Substitutions in a nanobody directed at a HicA family toxin

The target is a HicA family addiction module toxin from the Parcubacteria group.

Target sequence: MPRFGRKVFSGEETVKILVKHFGFETVKTKGSHVKCRKEVDGRRITTIVPQHKELAPGTFLSALDLAEVTKEKFLIVANKKRK

Starting nanobody, numbered sequentially along the chain: QVQLQESGGGLVQAGGSLRLSCAASGSISRLNVIGWYRQAPGKEREFVAGITYDGSTKYADSVKGRFTISRDNAKNTVYLQMNSLKPEDTAVYYCAVIAAGLFDSGDFDDDFAAYWGQGTQVTVSS

The two are predicted to dock like this:
């Protein structure tokens, strides 16, 4: 059974995956936070990812929800070998 | 896409009260925070109050004890009850969607709100 809690993602990893695999671009970085945005047919999808070394579960899920990315789809992509 | 519409602004005498409403449409997750910010003429936009879906609240020190944020999840509406108003409270008030991680940290820099309403003017006369 797939389990979300086996890996805790960093903010940096989360941003990289959103950019590489979900079509986001970084549009602003300030302090420890990154704003990411995607345009789809004139609709703007925006999320904000804290650059913590370990994202708390609620923080991680909130960022994915704003990104309109399900945790299941995110985990499928994140479990692939990067290299 | 999330859309936010503020209402309830107006002119009020010092010591008076106003209640602002923020009606949300579109998909707003239970994982996200709705907040109020304000911008006075010539000043930067500042955080006023925020509320989670489950009812946890935070307030700027300048409004603590005078303002109360609440929400009606069935109506997707957040309210800001503003009592004991002062001329210094004069501003355009904006509703915003904030990521949950920012709420927990207390870092309410307006660059980190994901979506904004159009704003409603509050004017407090002396």
């Amino acid at each position: 059974m797939p389990r979300f809690g086996r890996k805790v993602f960093s903010g940096e990893e989360t941003v990289k995956i959103l950019v590489k695999h979900f079509g986001f671009e970084t549009v602003k970085t300030k302090g420890s936070h990154v704003k990411c945005r995607k345009e789809v047919d004139g609709r703007r999808i925006t999320t904000i990812v804290p650059q913590h070394k370990e994202l708390a579960p609620g923080t991680f899920l909130s960022a994915l929800d704003l990104a309109e990315v399900t945790k299941e789809k995110f985990l499928i992509v994140a479990n692939k070998k990067r290299k | 896409q999330v859309q936010l519409q503020e209402s309830g602004g107006g002119l009020v005498q010092a010591g008076g009260s106003l209640r602002l409403s923020c009606a949300a449409s579109g998909s707003i997750s239970r994982l996200n925070v709705i907040g109020w910010y304000r911008q006075a003429p010539g000043k930067e936009r500042e955080f006023v109050a925020g509320i989670t879906y489950d009812g946890s609240t935070k307030y700027a020190d300048s409004v603590k004890g005078r303002f109360t944020i609440s929400r009606d999840n069935a109506k997707n509406t957040v309210y800001l009850q503003m009592n004991s108003l002062k001329p210094e409270d004069t501003a355009v008030y904006y509703c915003a969607v904030i990521a949950a991680g920012l709420f927990d940290s207390g870092d309410f820099d307006d660059d980190f709100a994901a979506y904004w309403g159009q704003g409603t003017q509050v004017t407090v006369s002396s």

All structures and outcomes here are computed predictions, and none has been measured in the laboratory.

1. The first mutant combines A99L and A114M in CDR3. Predicted affinity is lower than for the starting design, which remains the baseline. Nanobody Ala99 only grazes target Ile48, Ser62 and Leu66, while Ala114 rests against Leu66. The mutant has no reliable docked structure, so crowding by either longer side chain is only a possibility.

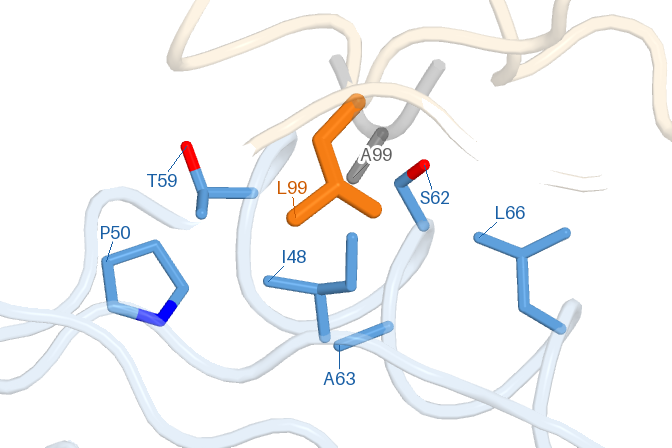
A99L near target Ile48, Ser62 and Leu66, with the old side chain gray, the new one orange and target residues blue. Dashes in these pictures mark polar contacts in a single prediction; the text goes by what most predictions agree on, which may be fewer bonds.

2. L102F, D109Y and Y115P, all in CDR3, are disfavored by the calculation. In the baseline, Leu102 contacts target His33 and Ile48, Asp109 forms a salt bridge with target Lys30, and Tyr115 lies against target Leu66 while hydrogen bonding to the Thr46 backbone. The mutant cannot be placed with certainty, but it gives up both the acidic group and the hydroxyl suited to those polar interactions.

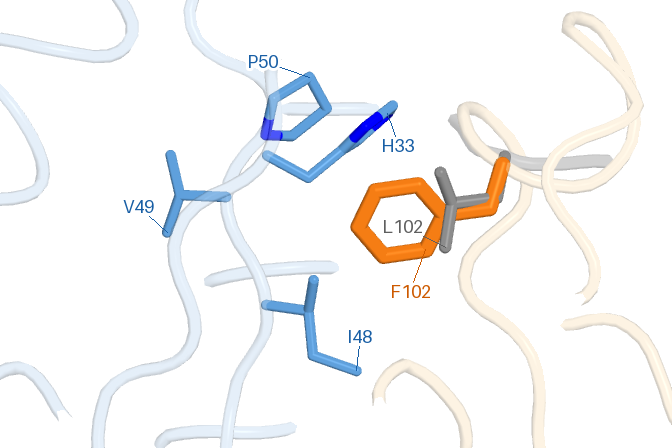
L102F beside target His33, Ile48 and Pro50.

3. With F112Y and A114M in CDR3, the modelled interaction gets weaker. Baseline Phe112 sits against target Lys30, His33 and Ile48, and Ala114 against Leu66. No dependable binding mode emerges. A114M has now appeared in two unsuccessful mutants, which casts suspicion on it without isolating its effect.

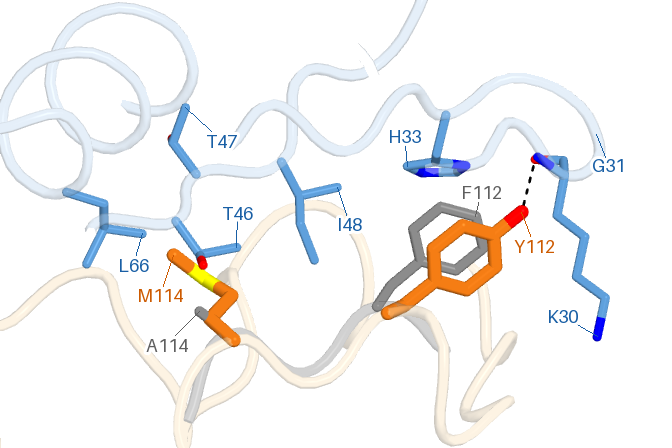
F112Y and A114M near target Lys30, His33, Ile48 and Leu66.

4. L31Y and N32Y in CDR1 are combined with F112Y. Predicted affinity is higher, and this mutant becomes the baseline. On the target's helix, nanobody Tyr31 keeps the leucine's contacts with Leu61 and Ser62 and also reaches Gly58. Tyr32 loses the asparagine's hydrogen bonds to Ser62 and Asp65 but lies against Asp65 and Leu66. Tyr112 leaves target Ile48, stays on Lys30 and His33, and hydrogen bonds to the Lys30 backbone. Framework Gln1 trades contact with target Arg43 for a hydrogen bond to the Arg44 backbone. Broader coverage of the helix and the new hydrogen bonds may each contribute.

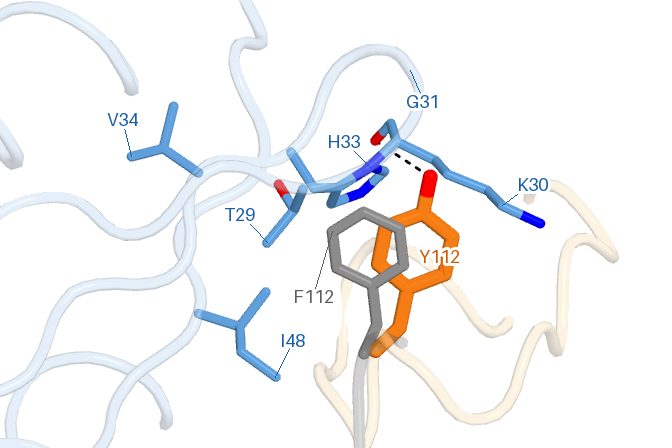
F112Y beside target Lys30, His33 and Ile48.

5. The CDR3 substitutions G101L, L102H and A114H are strongly disfavored by the calculation. Baseline Gly101 skims target His33, Pro50, His52 and Thr59, with Leu102 against His33 and Ala114 against Leu66. The mutant's position is unresolved. Leucine may not fit where glycine does, and the histidines bring polar rings to sites that held nonpolar side chains.

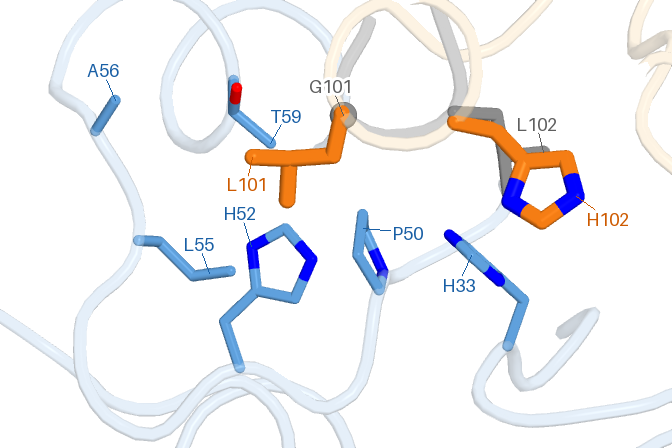
G101L and L102H laid onto the earlier design's pose, near target His33, Pro50, His52 and Thr59.

6. A114P and Y115D, late in CDR3, make the modelled interaction much weaker. Both original residues touch target Leu66, and Tyr115 also contacts Thr46 and hydrogen bonds to its backbone. No credible complex is obtained. Proline restricts the loop's backbone, while aspartate puts a short, charged side chain in place of a ring that covered a hydrophobic residue. Either could be costly.

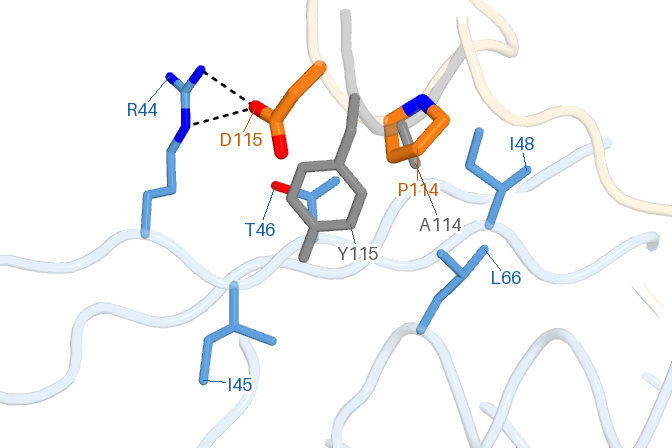
A114P and Y115D near target Thr46, Ile48 and Leu66.

7. A100M and L102V in CDR3 are favored by the calculation and are carried into the baseline. Nanobody Ala100 touched target Thr59, whereas Met100 covers both Thr59 and Gly58 and makes a backbone hydrogen bond to Ser62. Val102 keeps the leucine's contact with target His33 and adds Ile48, and Tyr112 now meets target Thr29. Methionine plausibly fills the room left by the helix glycine, and compact valine may fit the strands better, but their contributions cannot be separated.

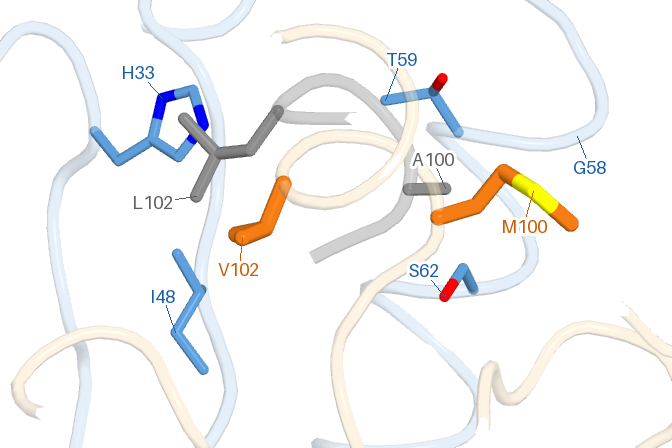
A100M and L102V against target His33, Ile48, Gly58, Thr59 and Ser62.

8. For S105I with Y112R, both in CDR3, predicted affinity is much lower. Baseline Ser105 hydrogen bonds to target His33, and Tyr112 rests on Thr29 and His33. The mutant does not dock convincingly. Isoleucine has no hydroxyl to offer the histidine, and arginine brings positive charge to a lysine-rich part of the target, so both may be poor matches.

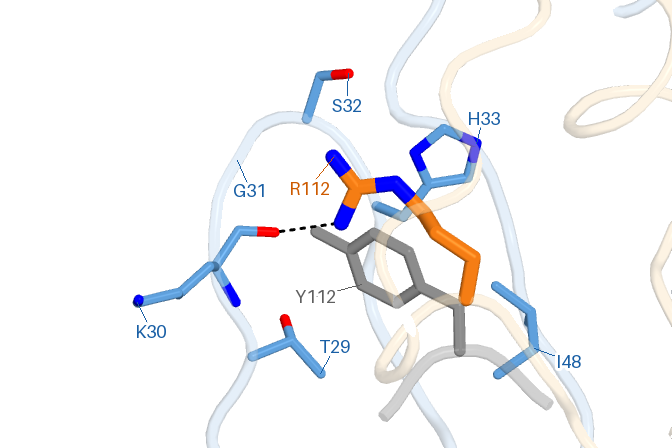
Y112R near target Thr29, Lys30 and His33.

9. V102R, A113Y and Y115I in CDR3 greatly weaken the modelled interaction. In the baseline, Val102 contacts target His33 and Ile48, Ala113 brushes Lys35 and Ile48, and Tyr115 engages Leu66 and the Thr46 backbone. With no trustworthy structure, the cause is uncertain. Arginine places a charge at a largely nonpolar contact, and isoleucine lacks the hydroxyl of Tyr115.

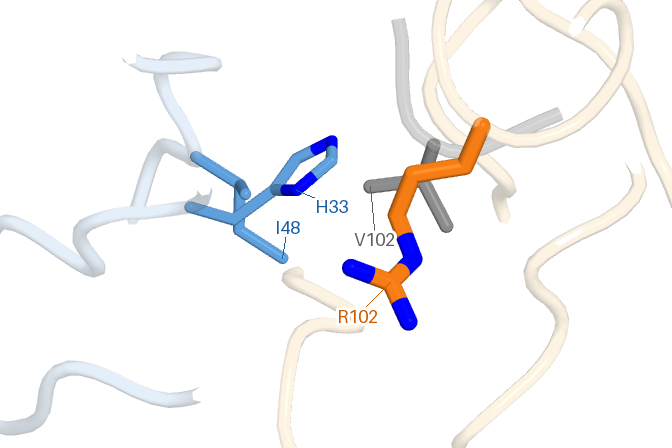
V102R beside target His33 and Ile48.

10. Y31H in CDR1 and D111Q in CDR3 leave predicted affinity about unchanged, and the baseline is kept. Nanobody His31 preserves the contacts with target Leu61 and Ser62, including the backbone hydrogen bond, but does not reach Gly58. Gln111 keeps its backbone hydrogen bond to target Lys35, loses the salt bridge to it and touches Thr29. The salt bridge from nanobody Asp109 to target Lys30 also disappears. These charge pairs seem dispensable, unless other changes compensate.

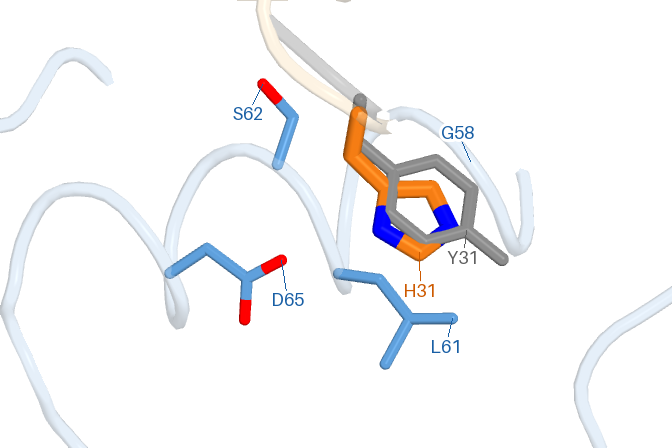
Y31H beside target Gly58, Leu61, Ser62 and Asp65.

11. The CDR1 pair Y31I and Y32L is disfavored by the calculation. Ile31 makes no consistent contact where tyrosine covered target Gly58, Leu61 and Ser62. Leu32 touches only Ser62, giving up Asp65, its backbone hydrogen bond and Leu66. Nanobody Ser29 also loses target Asp65, and Val102 loses Ile48. Despite new contacts from Tyr112 and Ala114, CDR1 has largely left the helix, which suggests that hydrophobicity alone cannot replace the two rings.

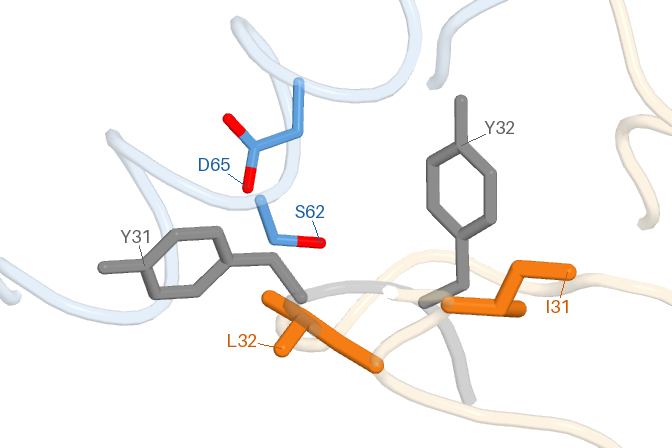
Y31I and Y32L near target Ser62 and Asp65, with the old binder laid onto the new pose.

12. When V102S, Y112A and A114Y are made in CDR3, predicted affinity falls sharply. Baseline Val102 and Tyr112 both contact target His33, reaching Ile48 and Thr29 respectively, while Ala114 touches Leu66. The model finds no settled arrangement. The likely costs are less cover over His33 and a bulky ring where alanine sufficed.

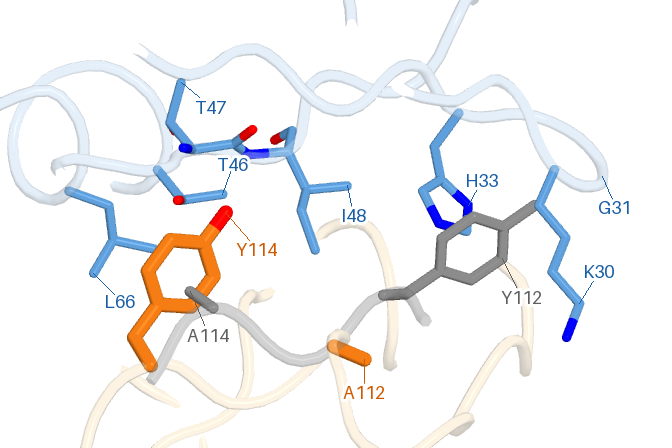
A114Y and Y112A near target Lys30, His33, Ile48 and Leu66.

13. The CDR3 substitutions A114G and Y115S make the modelled interaction far weaker. Neither new residue keeps a lasting contact, so both contacts with target Leu66 and the hydrogen bond to the Thr46 backbone are lost. Serine has a hydroxyl but is probably too short to stand in for tyrosine, and glycine removes the methyl group that alanine presented to Leu66.

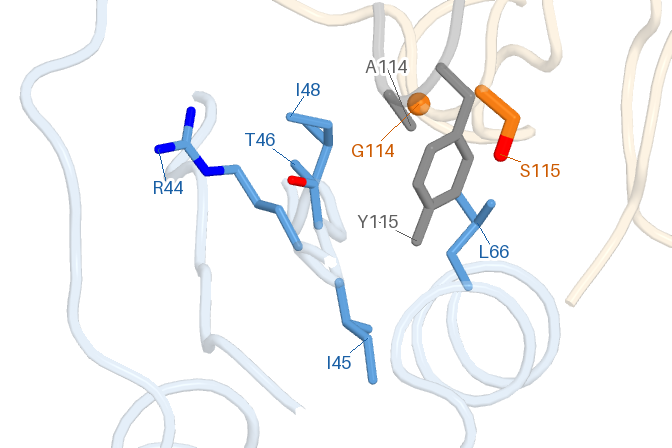
Y115S and A114G near target Thr46, Ile48 and Leu66.

14. Y32R in CDR1, with G101T and Y112Q in CDR3, is strongly disfavored by the calculation. Arg32 retains target Leu66 and the hydrogen bond to the Asp65 backbone, and adds a salt bridge with Asp65. Thr101 now rests on target Pro50, while Gln112 keeps His33 but loses Thr29. Nanobody Tyr31 and Met100 both lose target Gly58, although Tyr31 and Asp111 gain contacts elsewhere. The contacts do not readily explain so large a drop, but the new salt bridge does not prevent it.

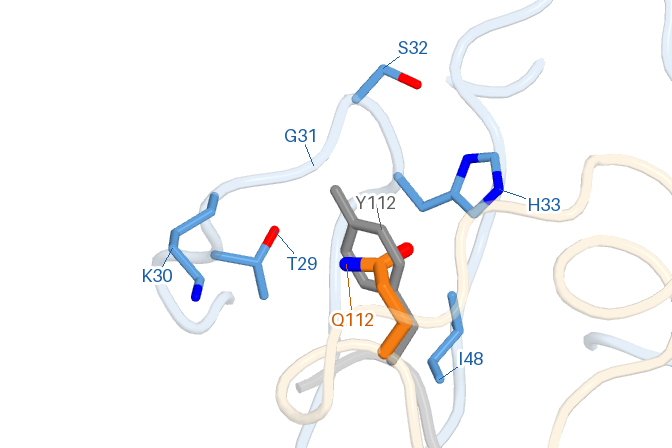
Y112Q beside target Thr29, Lys30 and His33.

15. With S105D and A113V in CDR3, the modelled interaction gets stronger, and both substitutions join the baseline. Nanobody Ser105 hydrogen bonded to target His33, whereas Asp105 bonds to both His33 and His52 and also lies against His33. Val113, like the alanine, only grazes target Lys35 and Ile48. Nanobody Asp107 gains contact with His33, and Asp111 loses its salt bridge to Lys35. A carboxylate bridging the histidines is the most evident explanation, although S105D is not tested alone.

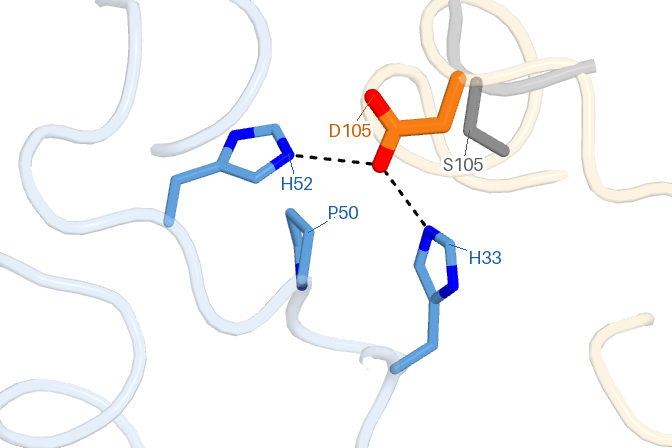
S105D beside target His33, Pro50 and His52.

16. Y31S in CDR1, with the CDR3 reversions M100A and Y112F, gives lower predicted affinity. Ser31 keeps target Ser62 and hydrogen bonds to Asp65, but loses Gly58 and Leu61. Ala100 retains only its backbone hydrogen bond to Ser62. Phe112 contacts target Lys30, His33, Lys35 and Ile48 but loses Thr29 and the hydrogen bond to the Lys30 backbone. Nanobody Gln1 and Tyr32 also lose hydrogen bonds. New contacts from the CDR3 aspartates apparently do not offset these losses and the reduced coverage of the helix.

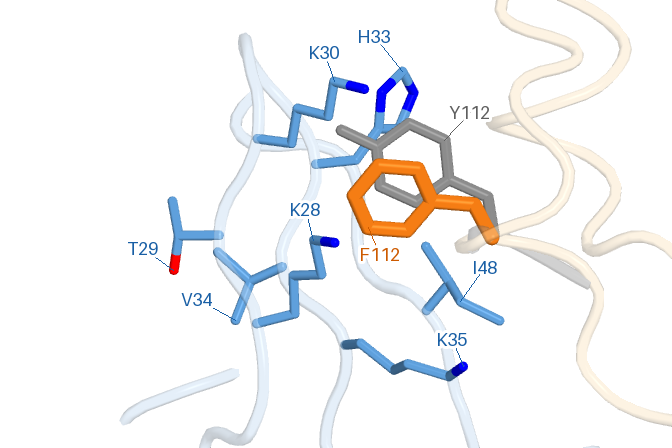
Y112F beside target Lys30, His33, Lys35 and Ile48.

17. For Y32I in CDR1 with A99W in CDR3, predicted affinity is far lower. Baseline Tyr32 lies on target Asp65 and Leu66 and hydrogen bonds to the Asp65 backbone, while Ala99 sits just within reach of Ile48, Ser62 and Leu66. The mutant cannot be positioned reliably. Isoleucine lacks the tyrosine's hydroxyl, and tryptophan, like leucine earlier, may be too large for position 99.

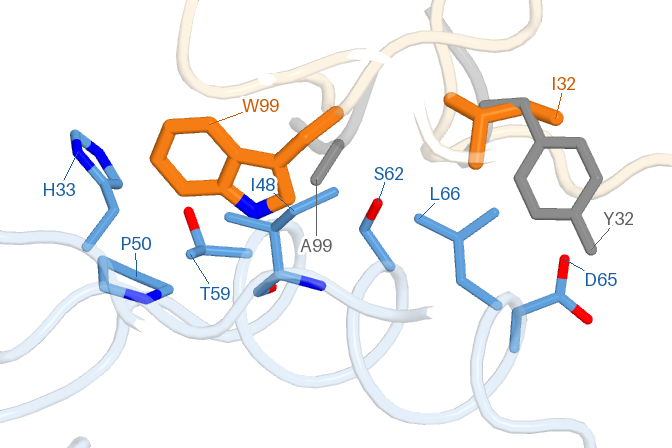
A99W and Y32I near target Ile48, Ser62, Asp65 and Leu66.

18. D107P and Y112W in CDR3 are disfavored by the calculation. Pro107 has only a slight contact with target His33, where aspartate rested. Trp112 spreads across target Lys28, Thr29, Lys30, His33, Val34, Lys35 and Ile48 but loses the hydrogen bond to the Lys30 backbone. Nanobody Gly101 and Asp111 gain polar contacts, yet Asp105 loses its hydrogen bond to target His33 and Tyr115 its bond to the Thr46 backbone. The larger ring or the proline may push these neighbors out of alignment.

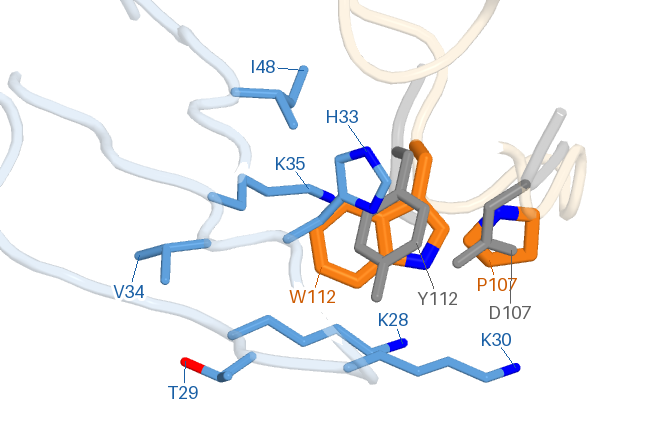
Y112W and D107P near target Thr29, Lys30, His33, Lys35 and Ile48.

The best design overall is mutant 15, which carries L31Y, N32Y, A100M, L102V, S105D, F112Y and A113V. Its predicted affinity is much higher than that of the starting design, and its interface is modelled with confidence.

Final sequence: QVQLQESGGGLVQAGGSLRLSCAASGSISRYYVIGWYRQAPGKEREFVAGITYDGSTKYADSVKGRFTISRDNAKNTVYLQMNSLKPEDTAVYYCAVIAMGVFDDGDFDDDYVAYWGQGTQVTVSS

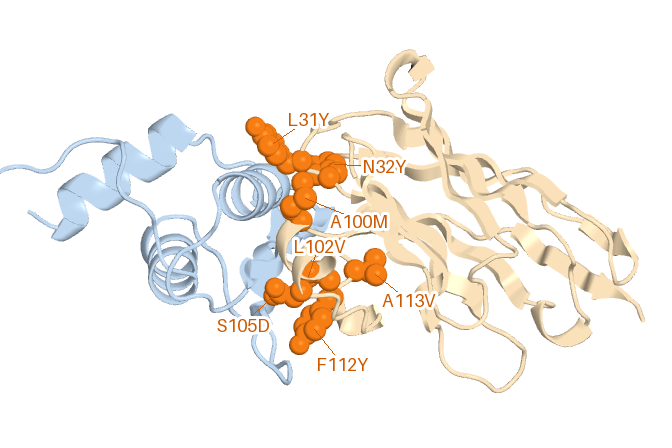
The whole final complex, with the target pale blue, the nanobody pale orange and side chains that differ from the start as orange spheres.

The predictions favor broad coverage of the target's helix from Gly58 to Leu66. In the nanobody, this means a ring at position 31 (tyrosine, with histidine apparently tolerated), tyrosine at 32 and methionine at 100, supported by Ser29 at target Asp65. Around target His33, they favor compact, nonpolar valine at 102, aspartate at 105 to reach His52 as well, and tyrosine at 112 to meet the Lys30 backbone. At target Leu66 and Thr46, they favor keeping nanobody Ala114 and Tyr115.

Mutants fare worse in the calculation when they enlarge nanobody Ala99 or Gly101, replace Ala114 or Tyr115, put aliphatic side chains in place of the CDR1 tyrosines, or introduce arginine or proline at the positions tried. Because substitutions always come in groups, these cautions are inferences. Overall, the predictions favor close-fitting side chains with well-placed hydrogen bonds over added bulk or additional salt bridges.